# A nanobody against ribosomal protein uS9, substitution by substitution

The target is small ribosomal subunit protein uS9 from *Geotalea uraniireducens*, possibly a single domain of it.

Target sequence: MAAASFYGTGKRKSSIARVWLKPGTGVITVNHKTLDEYFGRETSKMVVKQPLELTENMGKFDIYVTVCGGGDSGQAGAIKHGITKALLEVDAALRGTLKKAGFVTRDSRIKERKKYGKKAARASFQFSKR

Starting nanobody sequence: QVQLVESGGGLVQPGGSLRLSCAASGFKFYGLIDGWFRQDPGKEREFVAALSWISGTTAYADSVKGRFTISRDNAKNTLYLQMNNPKPEDTAVYYCARGLSVKGYDRPERYQYWGQGTQVTVSS

Structure prediction before any mutation:
Amino acid sequence: MAAASFYGTGKRKSSIARVWLKPGTGVITVNHKTLDEYFGRETSKMVVKQPLELTENMGKFDIYVTVCGGGDSGQAGAIKHGITKALLEVDAALRGTLKKAGFVTRDSRIKERKKYGKKAARASFQFSKR
Amino acid sequence: QVQLVESGGGLVQPGGSLRLSCAASGFKFYGLIDGWFRQDPGKEREFVAALSWISGTTAYADSVKGRFTISRDNAKNTLYLQMNNPKPEDTAVYYCARGLSVKGYDRPERYQYWGQGTQVTVSS
Repeated sequence: MAAASFYGTGKRKSSIARVWLKPGTGVITVNHKTLDEYFGRETSKMVVKQPLELTENMGKFDIYVTVCGGGDSGQAGAIKHGITKALLEVDAALRGTLKKAGFVTRDSRIKERKKYGKKAARASFQFSKR
Repeated sequence: QVQLVESGGGLVQPGGSLRLSCAASGFKFYGLIDGWFRQDPGKEREFVAALSWISGTTAYADSVKGRFTISRDNAKNTLYLQMNNPKPEDTAVYYCARGLSVKGYDRPERYQYWGQGTQVTVSS
């Protein structure tokens, strides 16, 4: 099995991306190709990198992606979303920055089965202890 | 070969200050977290402070908050611990460490690379 990695899934339109980050040197692989080999358009490659550039973390991870469905634009967006999710697994303190930029999807369709009368305590995030 | 080397330890009087340094070399990639731990003989290592490479966020043990500051100089690849107003209870061997997971930053077993340690003694 591969070394420990940080995982996230991303979706946009009909595209679904599965993303694994691990500490590394900035290599991005999409469906067994380099980022440049996989996407012909510069805008798609830029979209994929946005969460890393925003958080000043370019060059710190090797990133492995499988993506399916949709076209280039949808796939690039799905990968961006997946990288965002995986970065939050790396360090939850990134959430404020990523949320302000609109990269974190809020899925209000999923409710807890029993939410009547209960108020959740505010969670403190700095470093996650596990 | 990767290496973490502490320096700056020694004898300090209560109310003084001391700055520990940790020089990192041989690493091909950034770690995710850097930390300082300390240890008394016969006891397990105790968390002191941590700094995330990924968010820049710091964390401190309650016993050192407001007195110790962790920082890093990326150009020198050096981690620091500024120890202000040290107390006799701060006497210990201090270790720097580098880890590959921000989660569990206060647990020594989550860190993969360790320095040799530097002695800090706080006495009158």

Every structure and every binding effect described here was computed; none was measured in a laboratory.

## K28->T

The first template was the starting nanobody, its residues numbered sequentially along the chain shown. K28, in CDR1, only grazed the target's T25. Introducing K28->T into the binder was predicted to leave its affinity for the target about the same, so the template stayed as it was. T28 grazed T25 just as lightly, while K103, in CDR3, lost its salt bridge with the target's E89. Position 28 probably sits too near the rim for its charge or length to matter much.

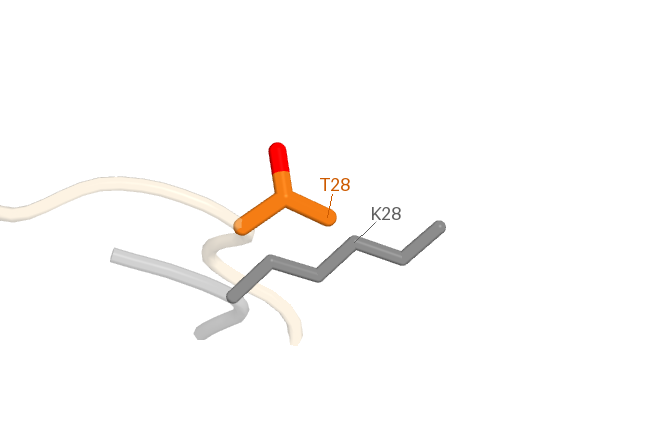
Close-up of K28->T, with the old side chain gray, the new one orange and the target's residues blue; no target residue is close enough to be drawn. Dashes in these pictures mark polar contacts in a single prediction; some don't hold up in repeat predictions, and the text doesn't count them.

## V102->Y/G104->D/R107->Y

This round changed three CDR3 residues. In the template, V102 lay against the target's D91 and F127, while G104 and R107 had no lasting contact with the target. Judged against the template, the triple substitution was predicted to confer greatly diminished binding, and it was set aside. The model gave no reliable placement of the binder, so there are no new contacts to interpret. One plausible factor is bulk, since tyrosine is much larger than the valine it replaced at 102, but the round cannot separate the three changes.

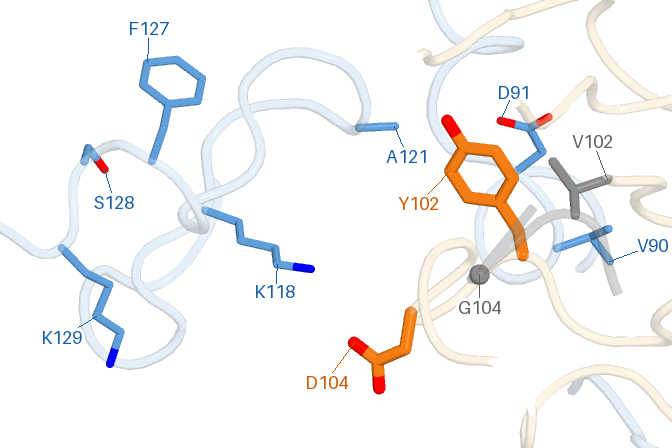
Close-up of V102->Y and G104->D, with target residues including V90, D91 and F127.

## F29->Y/Y30->N/Y105->R

Two of these substitutions fell in CDR1 and one in CDR3. F29 rested on the target's P23 and G24, Y30 on K60, and Y105 on F127. The predicted target affinity of the variant, set beside the template, was higher, and the triple variant became the new template. Y29 stayed against P23 and G24, as an aromatic ring of similar size might be expected to do. N30 and R105, however, lost the contacts their predecessors had made. The listed contacts therefore do not explain the gain, and no one substitution can be credited with it.

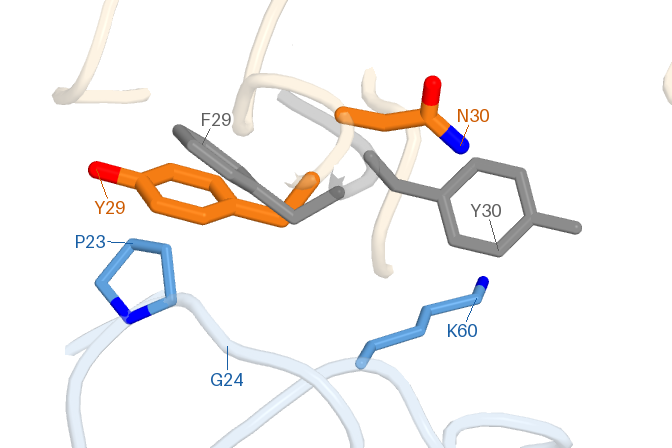
Close-up of F29->Y and Y30->N, with the target's P23, G24 and K60.

## W53->L

W53, in CDR2, met the target through its backbone, which hydrogen-bonded to K60; its large side chain had no listed contact of its own. W53->L in the binder was expected to raise affinity for the target, and it joined the template. L53 kept the backbone hydrogen bond to K60, and the neighboring I54 now also rested on the target's N57. Because the bond does not depend on the side chain, a smaller residue could preserve it, and shedding the bulky indole may have let the loop settle a little better.

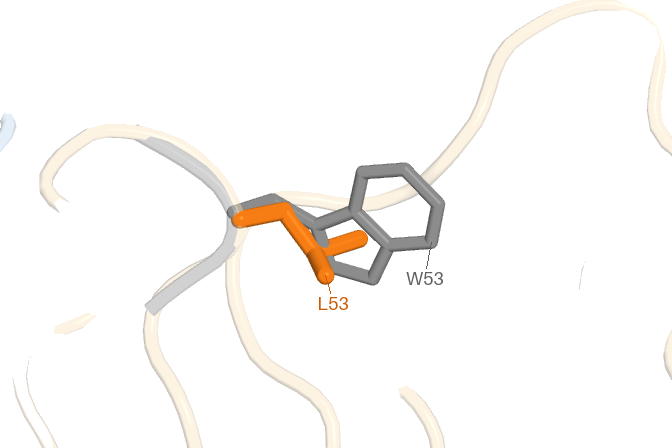
Close-up of W53->L; no target residue is close enough to be drawn.

## I54->A/T57->V/Q112->F

I54, in CDR2, hydrogen-bonded through its backbone to the target's N57, and its side chain was buried against N57, F61, V90, D91 and L94. T57 made slight contact with D91 and A93, and Q112, in CDR3, lay against M1. Following this triple substitution, the binder was predicted to bind the target far less tightly, so the template did not change. A54 kept the backbone bond but lost all the side-chain contacts; V57 sat against A93, and F112 still met M1. The loss of greasy bulk at 54 is the likeliest contributor, though the other two changes came with it.

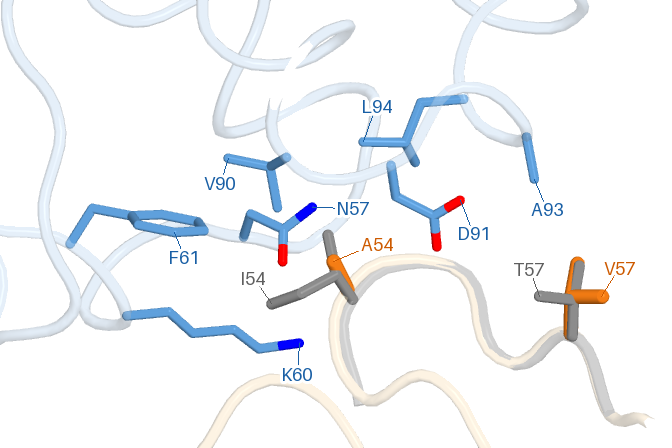
Close-up of I54->A and T57->V, with target residues including N57, F61, V90, D91 and L94.

## G104->Y

G104, in CDR3, had no lasting contact with the target. Carrying G104->Y, the binder was predicted to bind about as well as the template, which was retained. Y104 found no lasting contact either. The new ring probably points away from the interface, where its size would cost little and earn little.

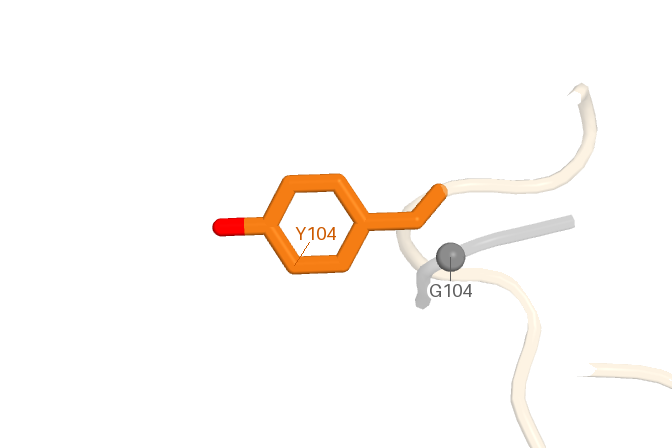
Close-up of G104->Y; no target residue is close enough to be drawn.

## Y29->F/T57->D/L100->I

Here one residue changed in each CDR loop. Y29 rested on the target's P23 and G24, T57 brushed D91 and A93, and L100 lay against P23. Introducing the three substitutions into the binder was predicted to decrease its affinity for the target, and the template stood. F29 shifted to K60, D57 met A93, and I100 moved to M1. S55 gained a contact with A93, while I54 lost its contact with N57. Placing an acidic side chain at 57, close to the target's own acidic D91, may have been unfavorable, but the three effects cannot be untangled.

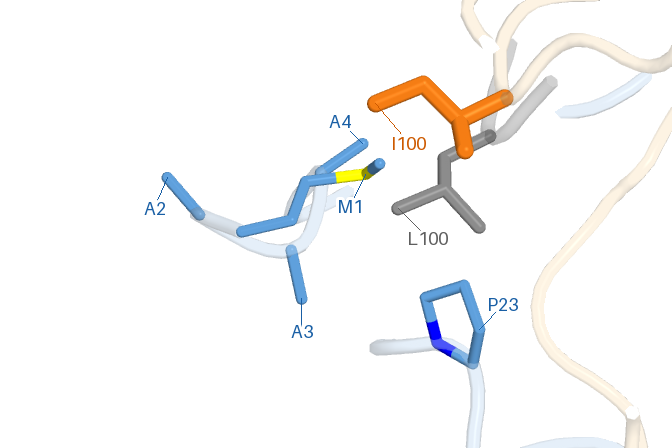
Close-up of L100->I, with the target's M1, A2, A3, A4 and P23.

## S55->L

S55, in CDR2, hydrogen-bonded to the target's D91 and also touched L94. Judged against the template, S55->L was predicted to confer much weaker binding, and it was not kept. No trustworthy pose emerged, so the new contacts are unknown. Leucine cannot form a side-chain hydrogen bond, which probably leaves D91 without its polar partner.

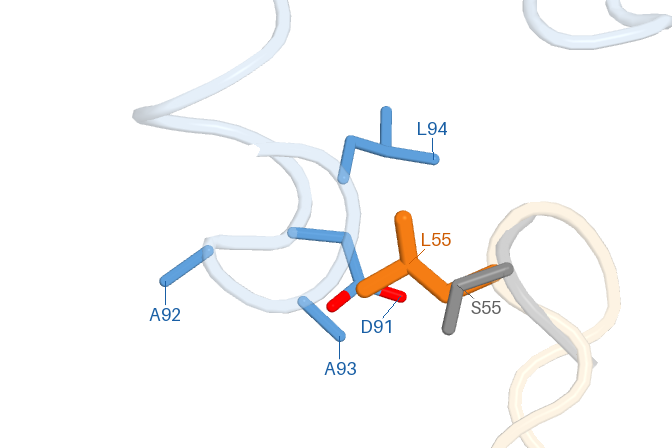
Close-up of S55->L, the variant laid onto the earlier design's pose, with the target's D91, A92, A93 and L94.

## S52->N

S52, also in CDR2, formed another hydrogen bond with the target's D91. The predicted target affinity of S52->N, relative to the template, was far lower, and the template was unchanged. The binder could not be placed with confidence. Asparagine can hydrogen-bond too, so lost polarity is an unlikely explanation; its larger side chain may simply fit poorly where serine sat.

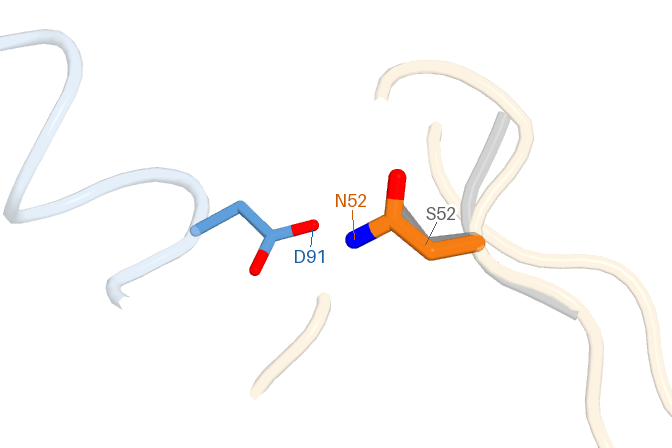
Close-up of S52->N, the variant laid onto the earlier design's pose, with the target's D91.

## I54->F/T57->G/L100->T

I54 again brought its backbone bond to the target's N57 and its side-chain contacts with N57, F61, V90, D91 and L94. T57 brushed D91 and A93, and L100 lay against P23. Together, these substitutions were expected to lower affinity for the target sharply, and the template remained in place. The predicted pose was too uncertain to show what the new residues touched. Phenylalanine is greasy like isoleucine but larger and flat, so it may not suit the same pocket; the changes at 57 and 100 could also have contributed.

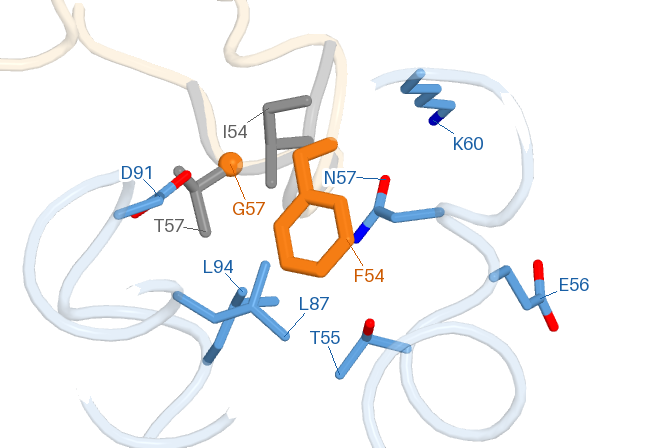
Close-up of I54->F and T57->G, the variant laid onto the earlier design's pose, with target residues including N57, K60, D91 and L94.

## L100->V

This round changed position 100 alone. L100, in CDR3, lay against the target's P23. Following L100->V, the binder was predicted to bind the target about as tightly as the template, which was kept. V100 rested on A4 instead of P23. One greasy side chain replaced another, and this patch of the target probably accepts either.

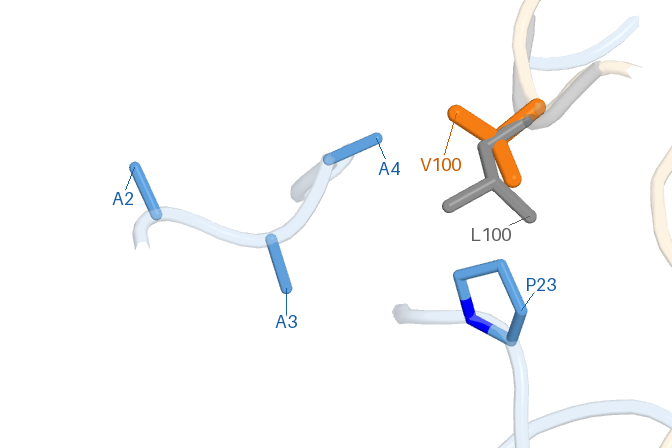
Close-up of L100->V, with the target's A2, A3, A4 and P23.

## L32->V/L53->M/S55->V

L32, in CDR1, nestled against the target's F6, P23 and F61. L53 supplied the backbone hydrogen bond to K60, and S55 paired with D91 and touched L94. Carrying all three substitutions, the binder was predicted to bind far worse than the template, so none was adopted. Its pose could not be resolved reliably. Valine at 55 cannot replace serine's side-chain hydrogen bond, which may account for part of the loss; the trimmed side chain at 32 may account for some as well.

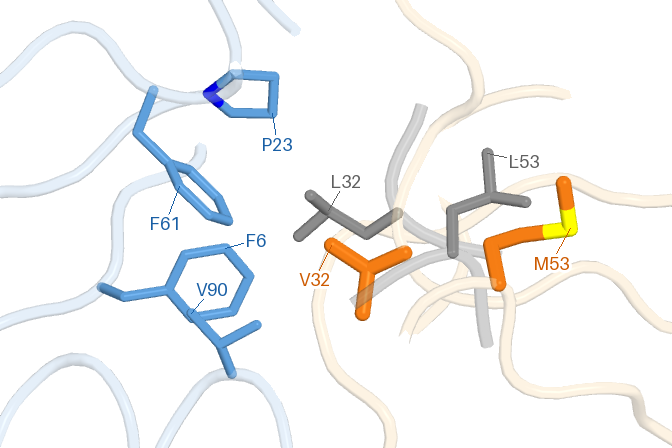
Close-up of L32->V and L53->M, with the target's F6, P23, F61 and V90.

## S55->D

S55 was once more the residue hydrogen-bonded to the target's D91 and in contact with L94. Introducing S55->D into the binder was predicted to decrease its affinity for the target by a large margin, and the template held. No dependable pose was obtained. Aspartate is polar, but it is normally negatively charged, as is D91, so the two would be expected to repel each other.

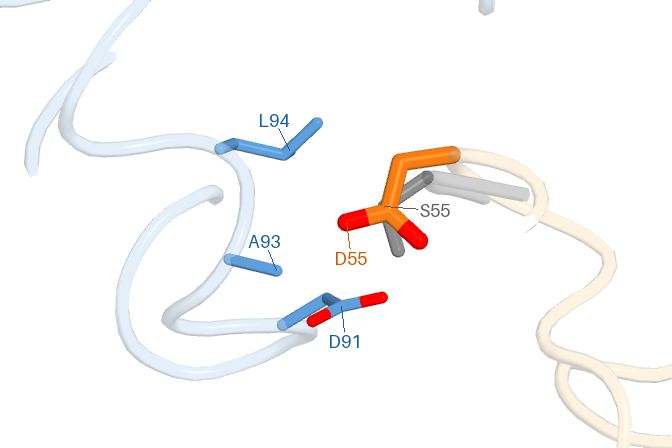
Close-up of S55->D, the variant laid onto the earlier design's pose, with the target's D91, A93 and L94.

## N30->L/S55->T/T57->S

N30 grazed the target's P23, S55 held its hydrogen bond to D91 and its contact with L94, and T57 brushed D91 and A93. Judged against the template, this trio was predicted to confer greatly reduced binding, and it was dropped. Again the model offered no firm pose. Threonine keeps serine's hydroxyl but adds a methyl group, so crowding at 55 is possible, although the round does not isolate it.

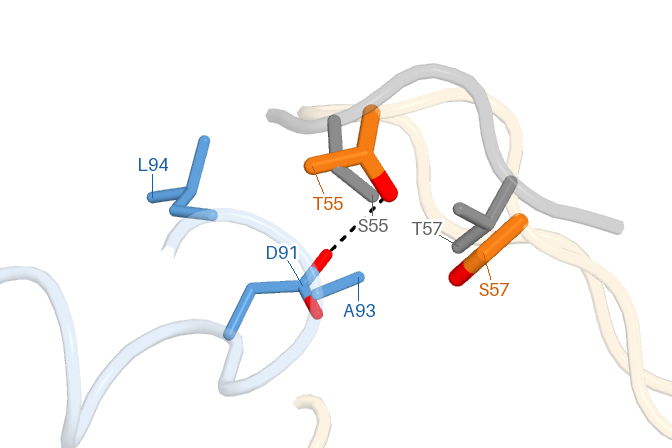
Close-up of S55->T and T57->S, with the target's D91, A93 and L94.

## V102->Y

V102, in CDR3, now lay against the target's D91 alone. The predicted target affinity of V102->Y, compared with the template, was far lower, and the template stayed. Y102 still met D91, but I54 lost its contact with N57. The larger tyrosine may have disturbed the fit nearby, since its own contact survived.

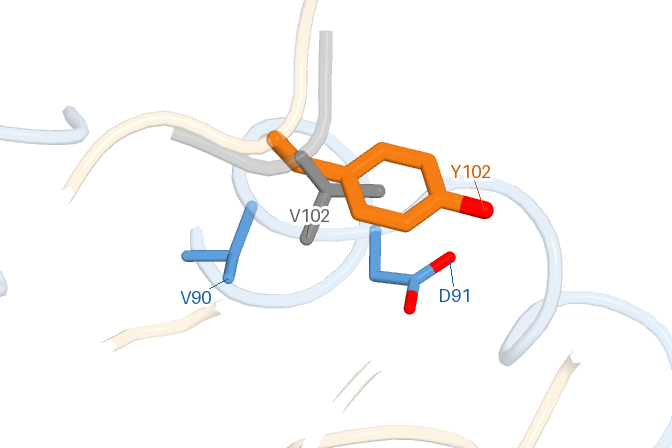
Close-up of V102->Y, with the target's V90 and D91.

## R110->L

R110, in CDR3, had no lasting contact with the target. R110->L in the binder was expected to raise affinity for the target, and it was taken into the template. L110 made no lasting contact either, but T57 now rested on the target's A93 and L100 on A4. These added contacts may contribute to the gain, though the model does not show how a change at 110 produced them.

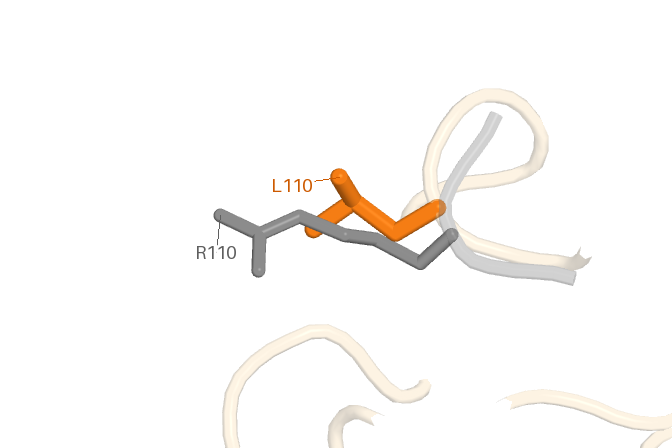
Close-up of R110->L; no target residue is close enough to be drawn.

## The best design

The overall best design was the last template: the starting nanobody with F29->Y, Y30->N, W53->L, Y105->R and R110->L. It was predicted to bind far better than the start, with a confidently modeled interface.

Final nanobody sequence: QVQLVESGGGLVQPGGSLRLSCAASGFKYNGLIDGWFRQDPGKEREFVAALSLISGTTAYADSVKGRFTISRDNAKNTLYLQMNNPKPEDTAVYYCARGLSVKGRDRPELYQYWGQGTQVTVSS

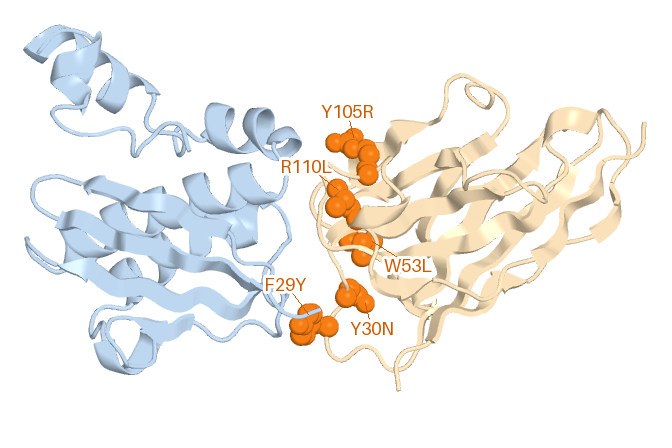
The whole final complex, with the target pale blue, the binder pale orange and the side chains that differ from the start shown as orange spheres.

## What uS9 wants from a binder

The predictions favor a CDR2 loop that combines small polar residues with one well-fitted greasy one. Binder residues S52 and S55 both hydrogen-bond to the target's D91, and serine is the side chain to keep at each. Asparagine at 52, and leucine or aspartate at 55, were each predicted to be very damaging on their own. Valine and threonine at 55 appeared only in poorly ranked combinations.

Between them, I54 fills a greasy patch formed by the target's F61, V90 and L94, beside D91. Isoleucine looks well matched there; alanine and phenylalanine both accompanied large predicted losses, but always with other changes. At 53, the backbone bond to K60 matters more than a large side chain, and leucine was predicted to beat tryptophan. Threonine at 57 is a sensible default, since every alternative came in a losing combination, though none was tested alone.

In CDR1, L32 meets the target's F6, P23 and F61, and a greasy residue there makes chemical sense; its one replacement, valine, was tested only in company. Tyrosine at 29 sits well against P23 and G24, but its separate value is unproven. In CDR3, a compact valine at 102 is favored over tyrosine, while position 100 tolerates leucine or valine near the target's first residues. Y113, never varied, hydrogen-bonds through its side chain to the backbone of M1 and is worth keeping.

Above all, the predictions advise against adding bulk or negative charge around D91. They also show that residues without direct contact can matter: leucine at 110 was favored over arginine for reasons the contacts only partly reveal.